Designing a nanobody against a Lacticaseibacillus ACT domain

The target is an ACT domain-containing protein from Lacticaseibacillus, possibly just one domain of it.

Target sequence: MNVIVSVFGQDRVGIVAAIAAALAKENVNILEITQSIFKGNFTMMISAQLPEDADFATIRDHLQTAAAQLEMTVQMQRQELFDAMHKL

Starting nanobody: QVQLVESGGGVVQAGGSLRLSCAASGSISGIAMMAWYRQAPGNVRRLVAAIFPEINDINYEDSVRGRFTISRDNAENTVSLQMNSLKPEDTAIYYCNVLALLKGTSRYKSSWGQGTQVTVSS

Structure prediction before any mutation:
């Protein structure tokens, strides 16, 4: 299952590595990351692939918990839902 | 432009050891993750071990913890996996994976090695 992970918060050192570590613990395959900083606000978009036996809600909840420890907000969306929302 | 060269696979008896190595080269300005994955026949590719240099963190799959050791040579952008006490269940194609910041960009790209076969006979 392909997903888009969006990360938002205040810019700080090590965000990419920390989020990558949280995804790796869930056996999530990271395909590509793009990031941007705007007025001190960090945004990041991750293209990723969940394992075939993964529970989407469980992975999302674990990732949100890990991101909260970094004072970051995380959203995870199925690729097809993300595509539908951005074609409007 | 990130290229990965893997080595060290082979055939070994149960209880034996192997060491895998992977060297990353290309236009890299930083490394967020270096990892080993494996894929057994009929299964999905799964994480075995990962090292995260910028945060000094290492992650292992539960089934290999205490038997496998991931390590990195920062000067050569080389990641290694020392595999001890090998079991037939460890038989798989092992892939190197590197998440690297491309030089001159704000993009990280995940790159994969070609895979190296590890076969553990009972």
């Amino acid at each position: 299952m392909n997903v888009i992970v969006s990360v938002f918060g205040q810019d700080r050192v090590g965000i990419v590595a920390a989020i990558a570590a949280a995804l790796a613990k869930e056996n999530v395959n990271i395909l590509e990351i793009t990031q941007s900083i705007f007025k001190g606000n960090f945004t990041m978009m991750i293209s990723a692939q969940l394992p075939e036996d993964a529970d989407f809600a469980t992975i999302r909840d674990h990732l949100q918990t890990a991101a909260a420890q970094l004072e970051m907000t995380v959203q995870m969306q199925r690729q097809e839902l993300f595509d539908a929302m951005h074609k409007l | 432009q990130v290229q990965l060269v893997e080595s060290g696979g082979g055939v070994v008896q149960a209880g034996g050891s192997l060491r895998l190595s992977c060297a990353a080269s290309g236009s890299i300005s930083g490394i967020a993750m270096m990892a080993w994955y494996r894929q057994a026949p009929g299964n999905v590719r799964r994480l075995v071990a990962a090292i995260f240099p910028e945060i000094n963190d290492i992650n292992y799959e539960d089934s290999v913890r205490g038997r496998f050791t991931i390590s990195r040579d920062n000067a050569e952008n080389t990641v290694s996996l020392q595999m001890n006490s090998l079991k037939p269940e460890d038989t798989a194609i092992y892939y190197c994976n590197v998440l690297a910041l491309l030089k001159g960009t704000s993009r990280y790209k995940s790159s994969w090695g070609q895979g190296t076969q590890v076969t553990v006979s009972s």

The site spans a target helix (Val16 to Ala24), a strand (Asn29 to Gln35) and nearby loop residues, including Asn27 and Asp53. Numbering is sequential along each chain, with no antibody scheme. All structures and outcomes here are computed, and none is measured. Each candidate is made from, and compared with, the best so far, called the working design. Substitutions are always in the binder.

1. What happens with Ser106 to Val and Ser110 to Pro in CDR3? Ser106 grazes target Ile33 to Gln35, while Ser110 hydrogen-bonds to the backbone of target Ile30 and Leu31. The candidate ranks about the same and is not kept. Pro110 rests against Leu31 without either bond, suggesting that those bonds are dispensable here.

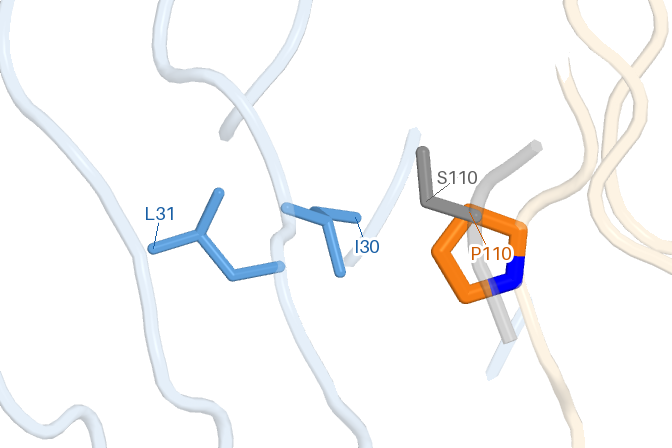
Ser110 to Pro near target Ile30 and Leu31, with the old side chain gray, the new one orange and the target's residues blue. Dashes in these pictures mark polar contacts in a single prediction; the discussion ignores those that don't recur across predictions.

2. What if Ser110 to Pro is paired with Ser106 to Gly, replacing the same strand-facing serines? The ranking holds level, so the working design stays. Gly106 forms a backbone hydrogen bond to target Gln35 and Pro110 leans on target Glu32, but binder Tyr108 loses its bond to target Ile33. Gains and losses may cancel.

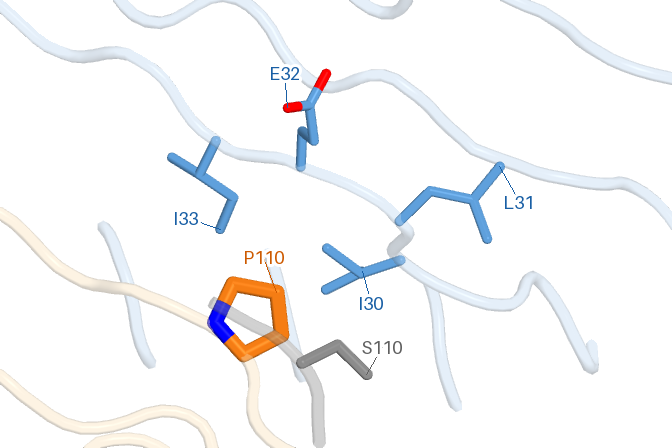
Ser110 to Pro beside target Ile30 to Ile33.

3. Does Asn56 to Asp matter, at a CDR2 position with no steady target contact? The candidate ranks much as before and is set aside. Aspartate makes no steady contact either, so its charge probably goes unfelt.

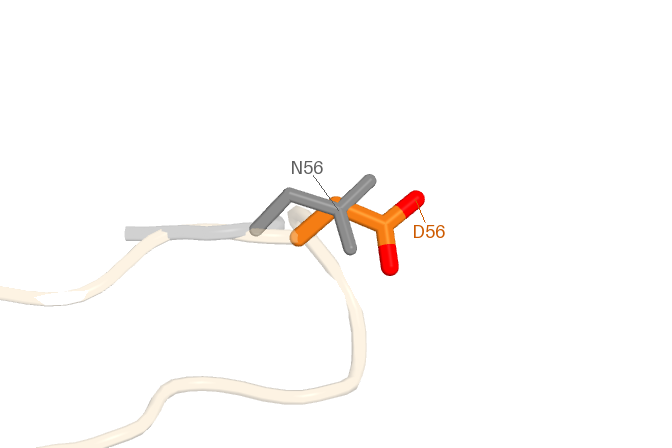
Asn56 to Asp, with no target residue close enough to draw.

4. How do Leu99 to Arg and Ser110 to Thr fare in CDR3? Leu99 lies against target Ile30 and Ile33, and Ser110 bonds to the strand's backbone. The candidate ranks far worse, with no reliable binding arrangement. A charge among isoleucines or crowding from threonine could be responsible.

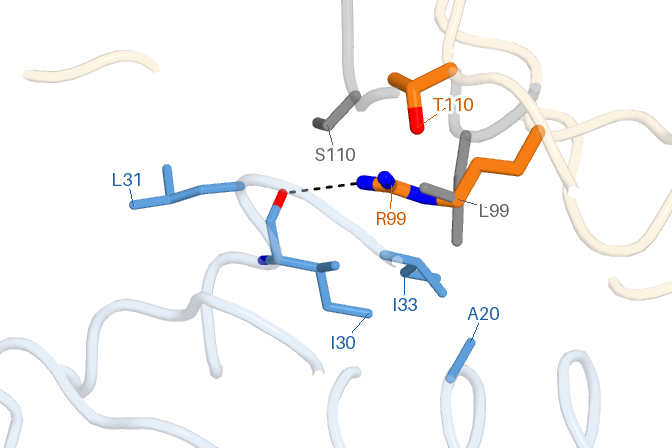
Leu99 to Arg and Ser110 to Thr, with target Ala20, Ile30, Leu31 and Ile33.

5. What about Glu54 to Phe in CDR2 and Tyr108 to Arg in CDR3? Glu54 brushes target Ala17, while Tyr108 covers target Val16 and Ile33 and pairs with the Ile33 backbone. This candidate ranks far lower and cannot be placed confidently. Arginine seems ill suited to that nonpolar patch, though Phe54 may share the blame.

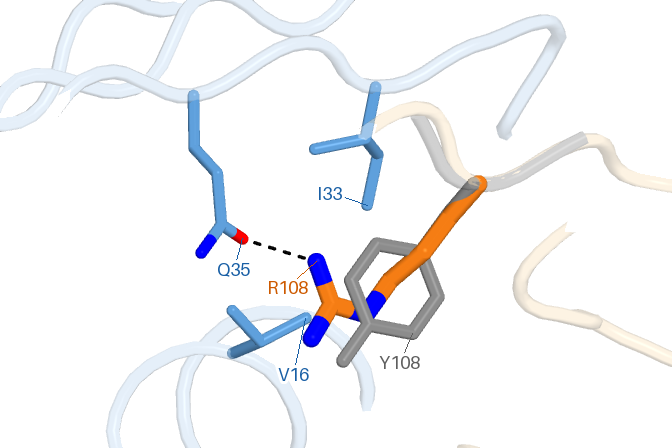
Tyr108 to Arg near target Val16, Ile33 and Gln35.

6. What does Arg107 to Lys do, where CDR3 forms a salt bridge with target Glu32? The ranking is essentially unchanged, and arginine stays. Lysine preserves the bridge, so either positive side chain appears to serve.

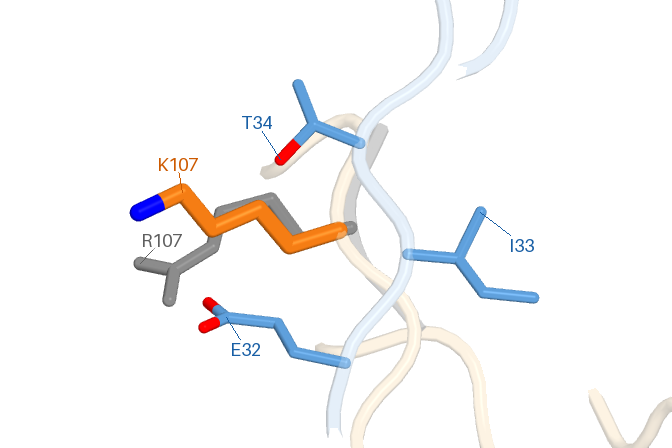
Arg107 to Lys beside target Glu32, Ile33 and Thr34.

7. Does Ala32 to Gly make a difference, at a CDR1 residue that skims target Val16 and Ala17? The candidate ties with the working design and is not adopted. Glycine still brushes Ala17, and the missing methyl group probably contributed little.

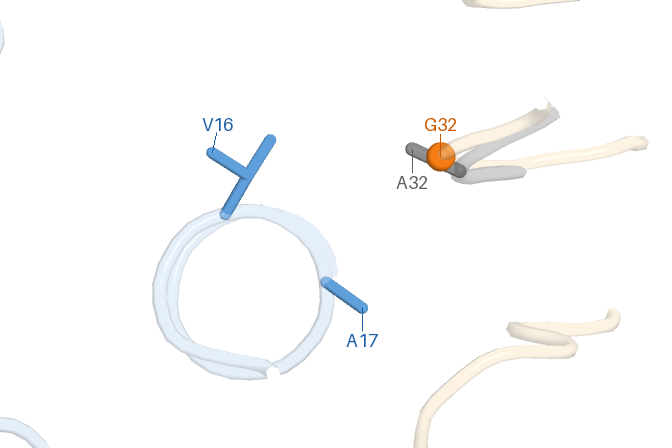
Ala32 to Gly near target Val16 and Ala17.

8. What follows from Phe52 to Glu in CDR2 with Arg107 to Gln? Phe52 covers target Ala20, Ala21 and Ala24, and Arg107 pairs with target Glu32. The candidate ranks about level and is not kept. The salt bridge goes, the new glutamate meets target Ala17 and Ala21, and binder Met33 settles against Ala20 and Ala24, perhaps compensating for the ring.

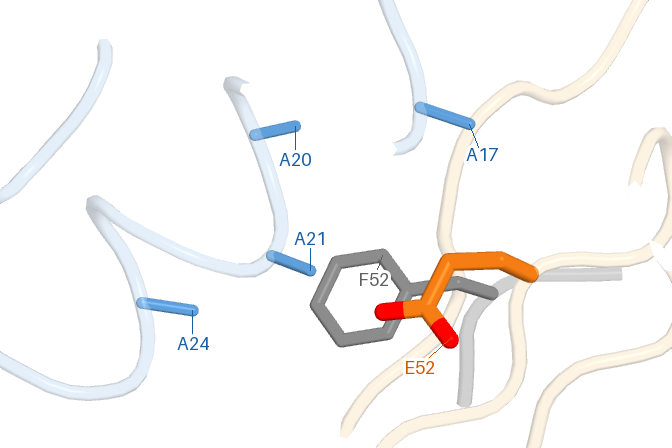
Phe52 to Glu over target Ala17, Ala20, Ala21 and Ala24.

9. How does the binder take Ile55 to Met in CDR2 with Tyr108 to Val? Ile55 sits on target Ala17 and Ala18, and Tyr108 on target Val16 and Ile33. The candidate ranks far worse, with its placement uncertain. Both replacements are nonpolar, so shape may matter: valine lacks the ring's reach, and methionine lacks isoleucine's branching.

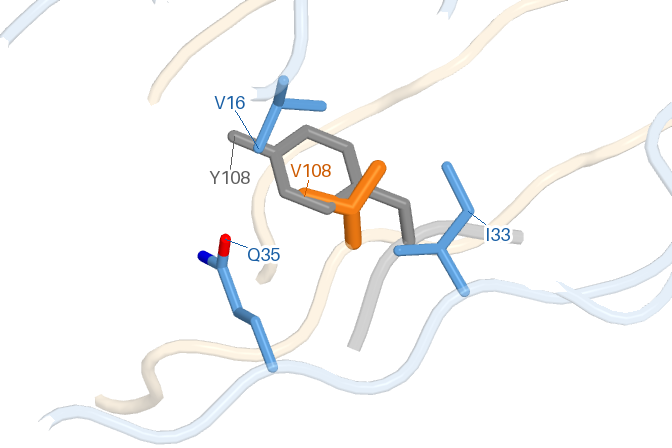
Tyr108 to Val near target Val16, Ile33 and Gln35.

10. What comes of Asp57 to Glu in CDR2 with Ser106 to Asn? Asp57 only skims target Ala21 and Lys25, and Ser106 the strand's end. The candidate is expected to be a stronger binder and becomes the working design. Glu57 remains marginal, while Asn106 rests against target Gln35, pairs with it backbone to backbone and adds another hydrogen bond to that backbone. This plausibly secures CDR3, although neither substitution is tested alone.

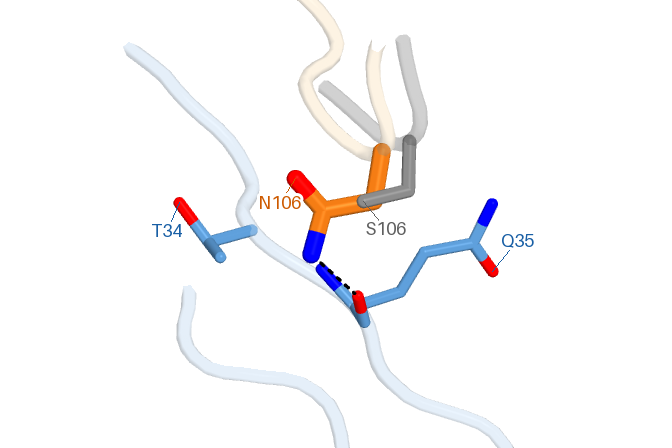
Ser106 to Asn beside target Thr34 and Gln35.

11. What is the effect of Ile55 to Gly with Asn106 to Gly? Ile55 now touches target Gly14 and Ala17, and Asn106 bonds to target Gln35. The candidate ranks far lower. Gly55 has no steady contact, and Gly106 merely grazes Gln35. Since glycine at 106 was tolerated in candidate 2, losing the isoleucine may be the larger cost.

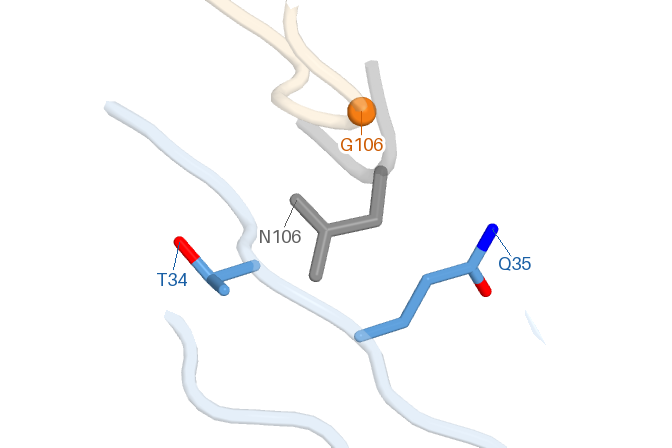
Asn106 to Gly beside target Thr34 and Gln35.

12. And Ser110 to Gly alone? The serine rests on target Leu31 and bonds to the backbone of both Leu31 and Ile30. The candidate ranks far better and takes over as the working design. Glycine retains only the backbone pairing with Leu31, while binder Ile55 gains contact with target Ala18. Contacts alone don't explain the gain; removing the side chain may let CDR3 lie more comfortably along the strand.

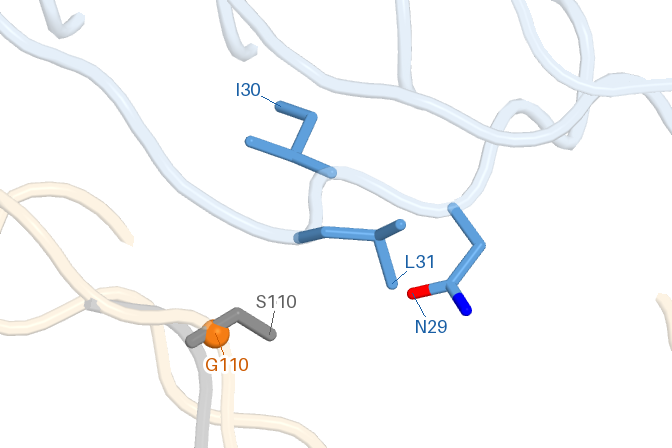
Ser110 to Gly beside target Asn29, Ile30 and Leu31.

13. Where do Ile55 to Asp and Leu99 to Pro lead? Ile55 touches target Gly14, Ala17 and Ala18, and Leu99 touches target Ile30 and Ile33. The candidate ranks far worse, and no dependable complex emerges. Aspartate would bring charge to a nonpolar surface and proline could distort CDR3, but their effects cannot be separated.

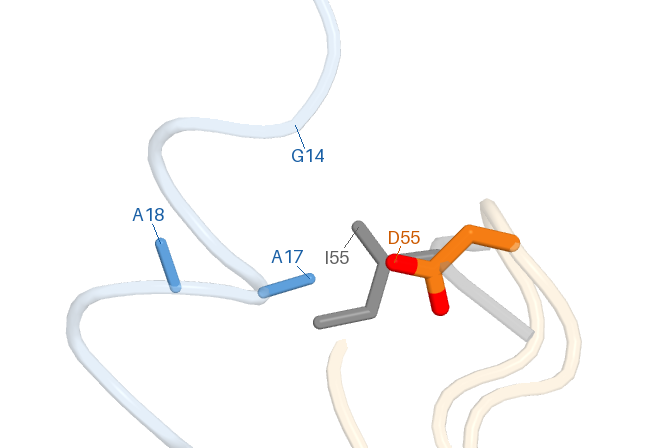
Ile55 to Asp near target Gly14, Ala17 and Ala18.

14. How does Phe52 to Trp fare, where the ring lies on target Ala20 and Ala21? The candidate is expected to be a weaker binder. Tryptophan also reaches target Ala24, but binder Ile55 loses target Gly14 and Ala18. The bulkier ring may lift its neighbor off the helix.

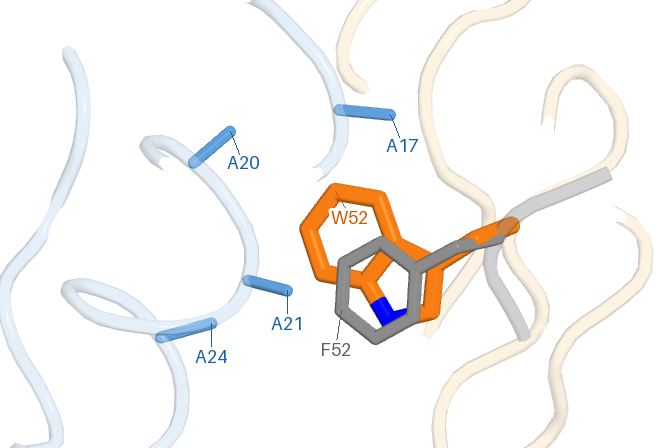
Phe52 to Trp over target Ala17, Ala20, Ala21 and Ala24.

15. What happens with Gly110 to Gln, where the backbone pairs with target Leu31? The candidate ranks far lower, without a trustworthy placement. Compact serine and proline were accommodated here, so a long side chain probably finds too little room.

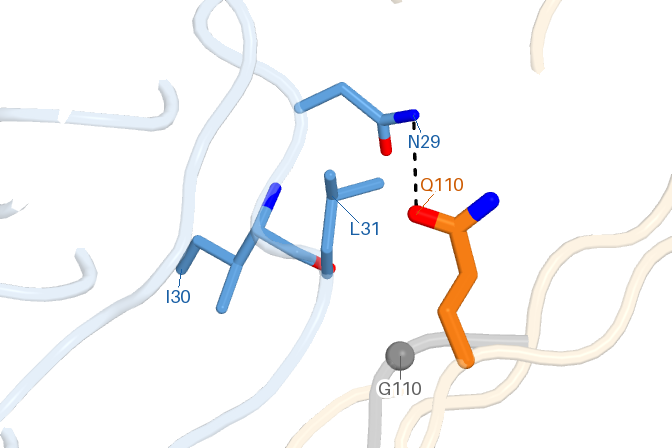
Gly110 to Gln beside target Asn29, Ile30 and Leu31.

16. What about Met33 to Thr in CDR1 with Leu99 to Trp? Met33 lightly touches target Ala24, and Leu99 meets target Ile30 and Ile33. The candidate ranks far worse, and the binder docks differently. Thr33 meets target Phe8, while Trp99 lies against target Thr34 to Ser36 and Thr43 to Met45, hydrogen-bonding to Thr43. Tryptophan may not fit leucine's space, though Thr33 could also contribute.

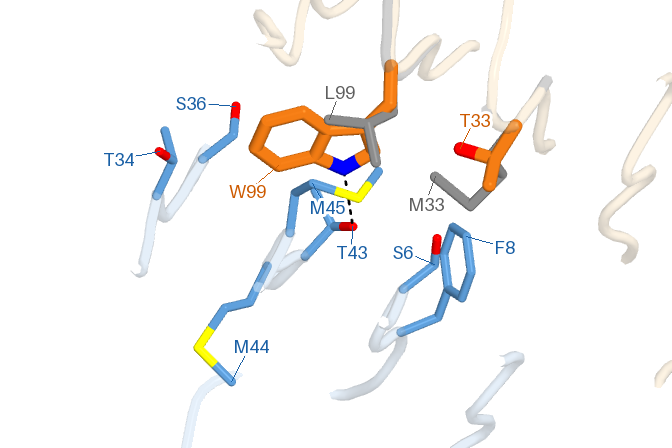
Leu99 to Trp and Met33 to Thr, with the old binder laid onto the new pose near target Phe8, Thr34, Ser36 and Thr43 to Met45.

17. What does Leu99 to Ser do by itself, opposite target Ile30 and Ile33? The candidate ranks far lower, and its position on the target is uncertain. This isolates Leu99 as important, probably because a small polar group cannot supply its hydrophobic packing.

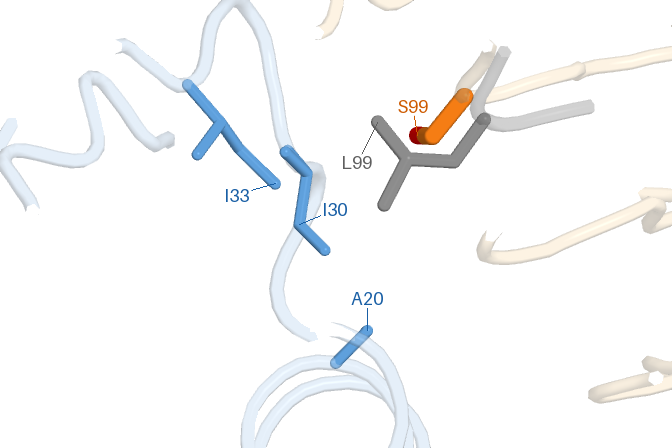
Leu99 to Ser near target Ala20, Ile30 and Ile33.

18. How do Asn59 to Tyr in CDR2 and Asn106 to Tyr compare? Asn59 skims target Ala21, and Asn106 bonds to the backbone of target Gln35. The candidate ranks about the same and is not kept. Tyr106 loses those bonds, but Tyr59 rests on target Lys25, which also forms a salt bridge with binder Glu57. The helix contacts may offset the loss on the strand.

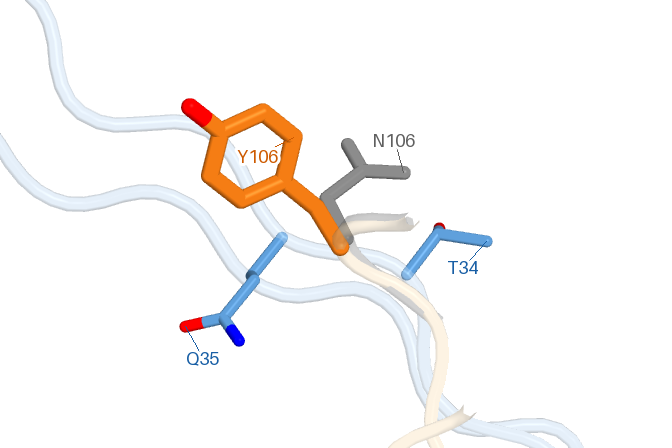
Asn106 to Tyr beside target Thr34 and Gln35.

19. What results from Tyr108 to Trp with Gly110 to Ser? Tyr108 covers target Val16 and Ile33, and Gly110 pairs with target Leu31. The candidate ranks worse. Trp108 keeps tyrosine's contacts and adds a hydrogen bond to target Gln35. Ser110 regains its bond to target Ile30, but binder Trp112 loses target Asn29. Given candidate 12, serine's return could account for the drop, leaving tryptophan's own effect unknown.

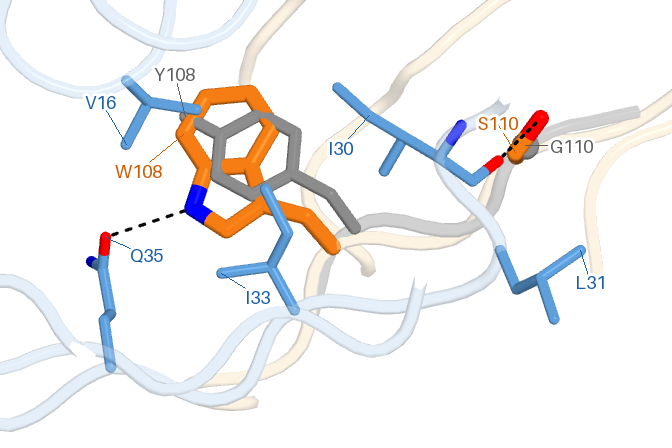
Tyr108 to Trp and Gly110 to Ser, with target Val16, Ile30, Leu31, Ile33 and Gln35.

The best design overall is candidate 12, carrying Asp57 to Glu, Ser106 to Asn and Ser110 to Gly. It ranks far better than the start, and its interface is predicted with confidence.

Final sequence: QVQLVESGGGVVQAGGSLRLSCAASGSISGIAMMAWYRQAPGNVRRLVAAIFPEINEINYEDSVRGRFTISRDNAENTVSLQMNSLKPEDTAIYYCNVLALLKGTNRYKGSWGQGTQVTVSS

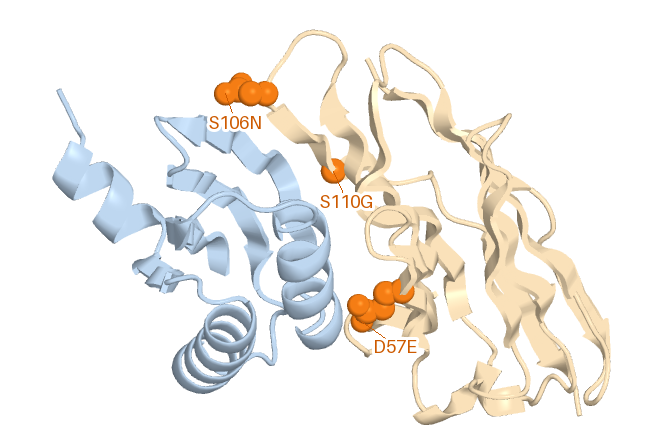
The final complex, with the target pale blue, the binder pale orange and the side chains that differ from the start as orange spheres.

What does this target want from a binder? The predictions favor a CDR3 that pairs backbone to backbone with the target strand: Gly110 with Leu31, Tyr108 with Ile33 and Asn106 with Gln35. Glycine at 110 is the clearest single gain, whereas 106 accepts several side chains. They also favor fitted nonpolar packing, with Leu99 on target Ile30 and Ile33, an aromatic ring at 108 over target Val16 and Ile33, and Ile55 and Phe52 on the alanine-rich helix. The evidence at 55 and 108 comes only from paired substitutions.

At the edges, binder Arg107 pairs with target Glu32, though lysine serves too and the bridge seems optional. In the framework, Arg46 pairs with target Asp53, Leu47 meets target Ala24 and Asn27, and Trp112 meets target Asn29, all untested by substitution. The predictions argue against a long side chain at 110, tryptophan at 52, replacing Leu99 and, more tentatively, charged or much smaller residues at 55 and 108.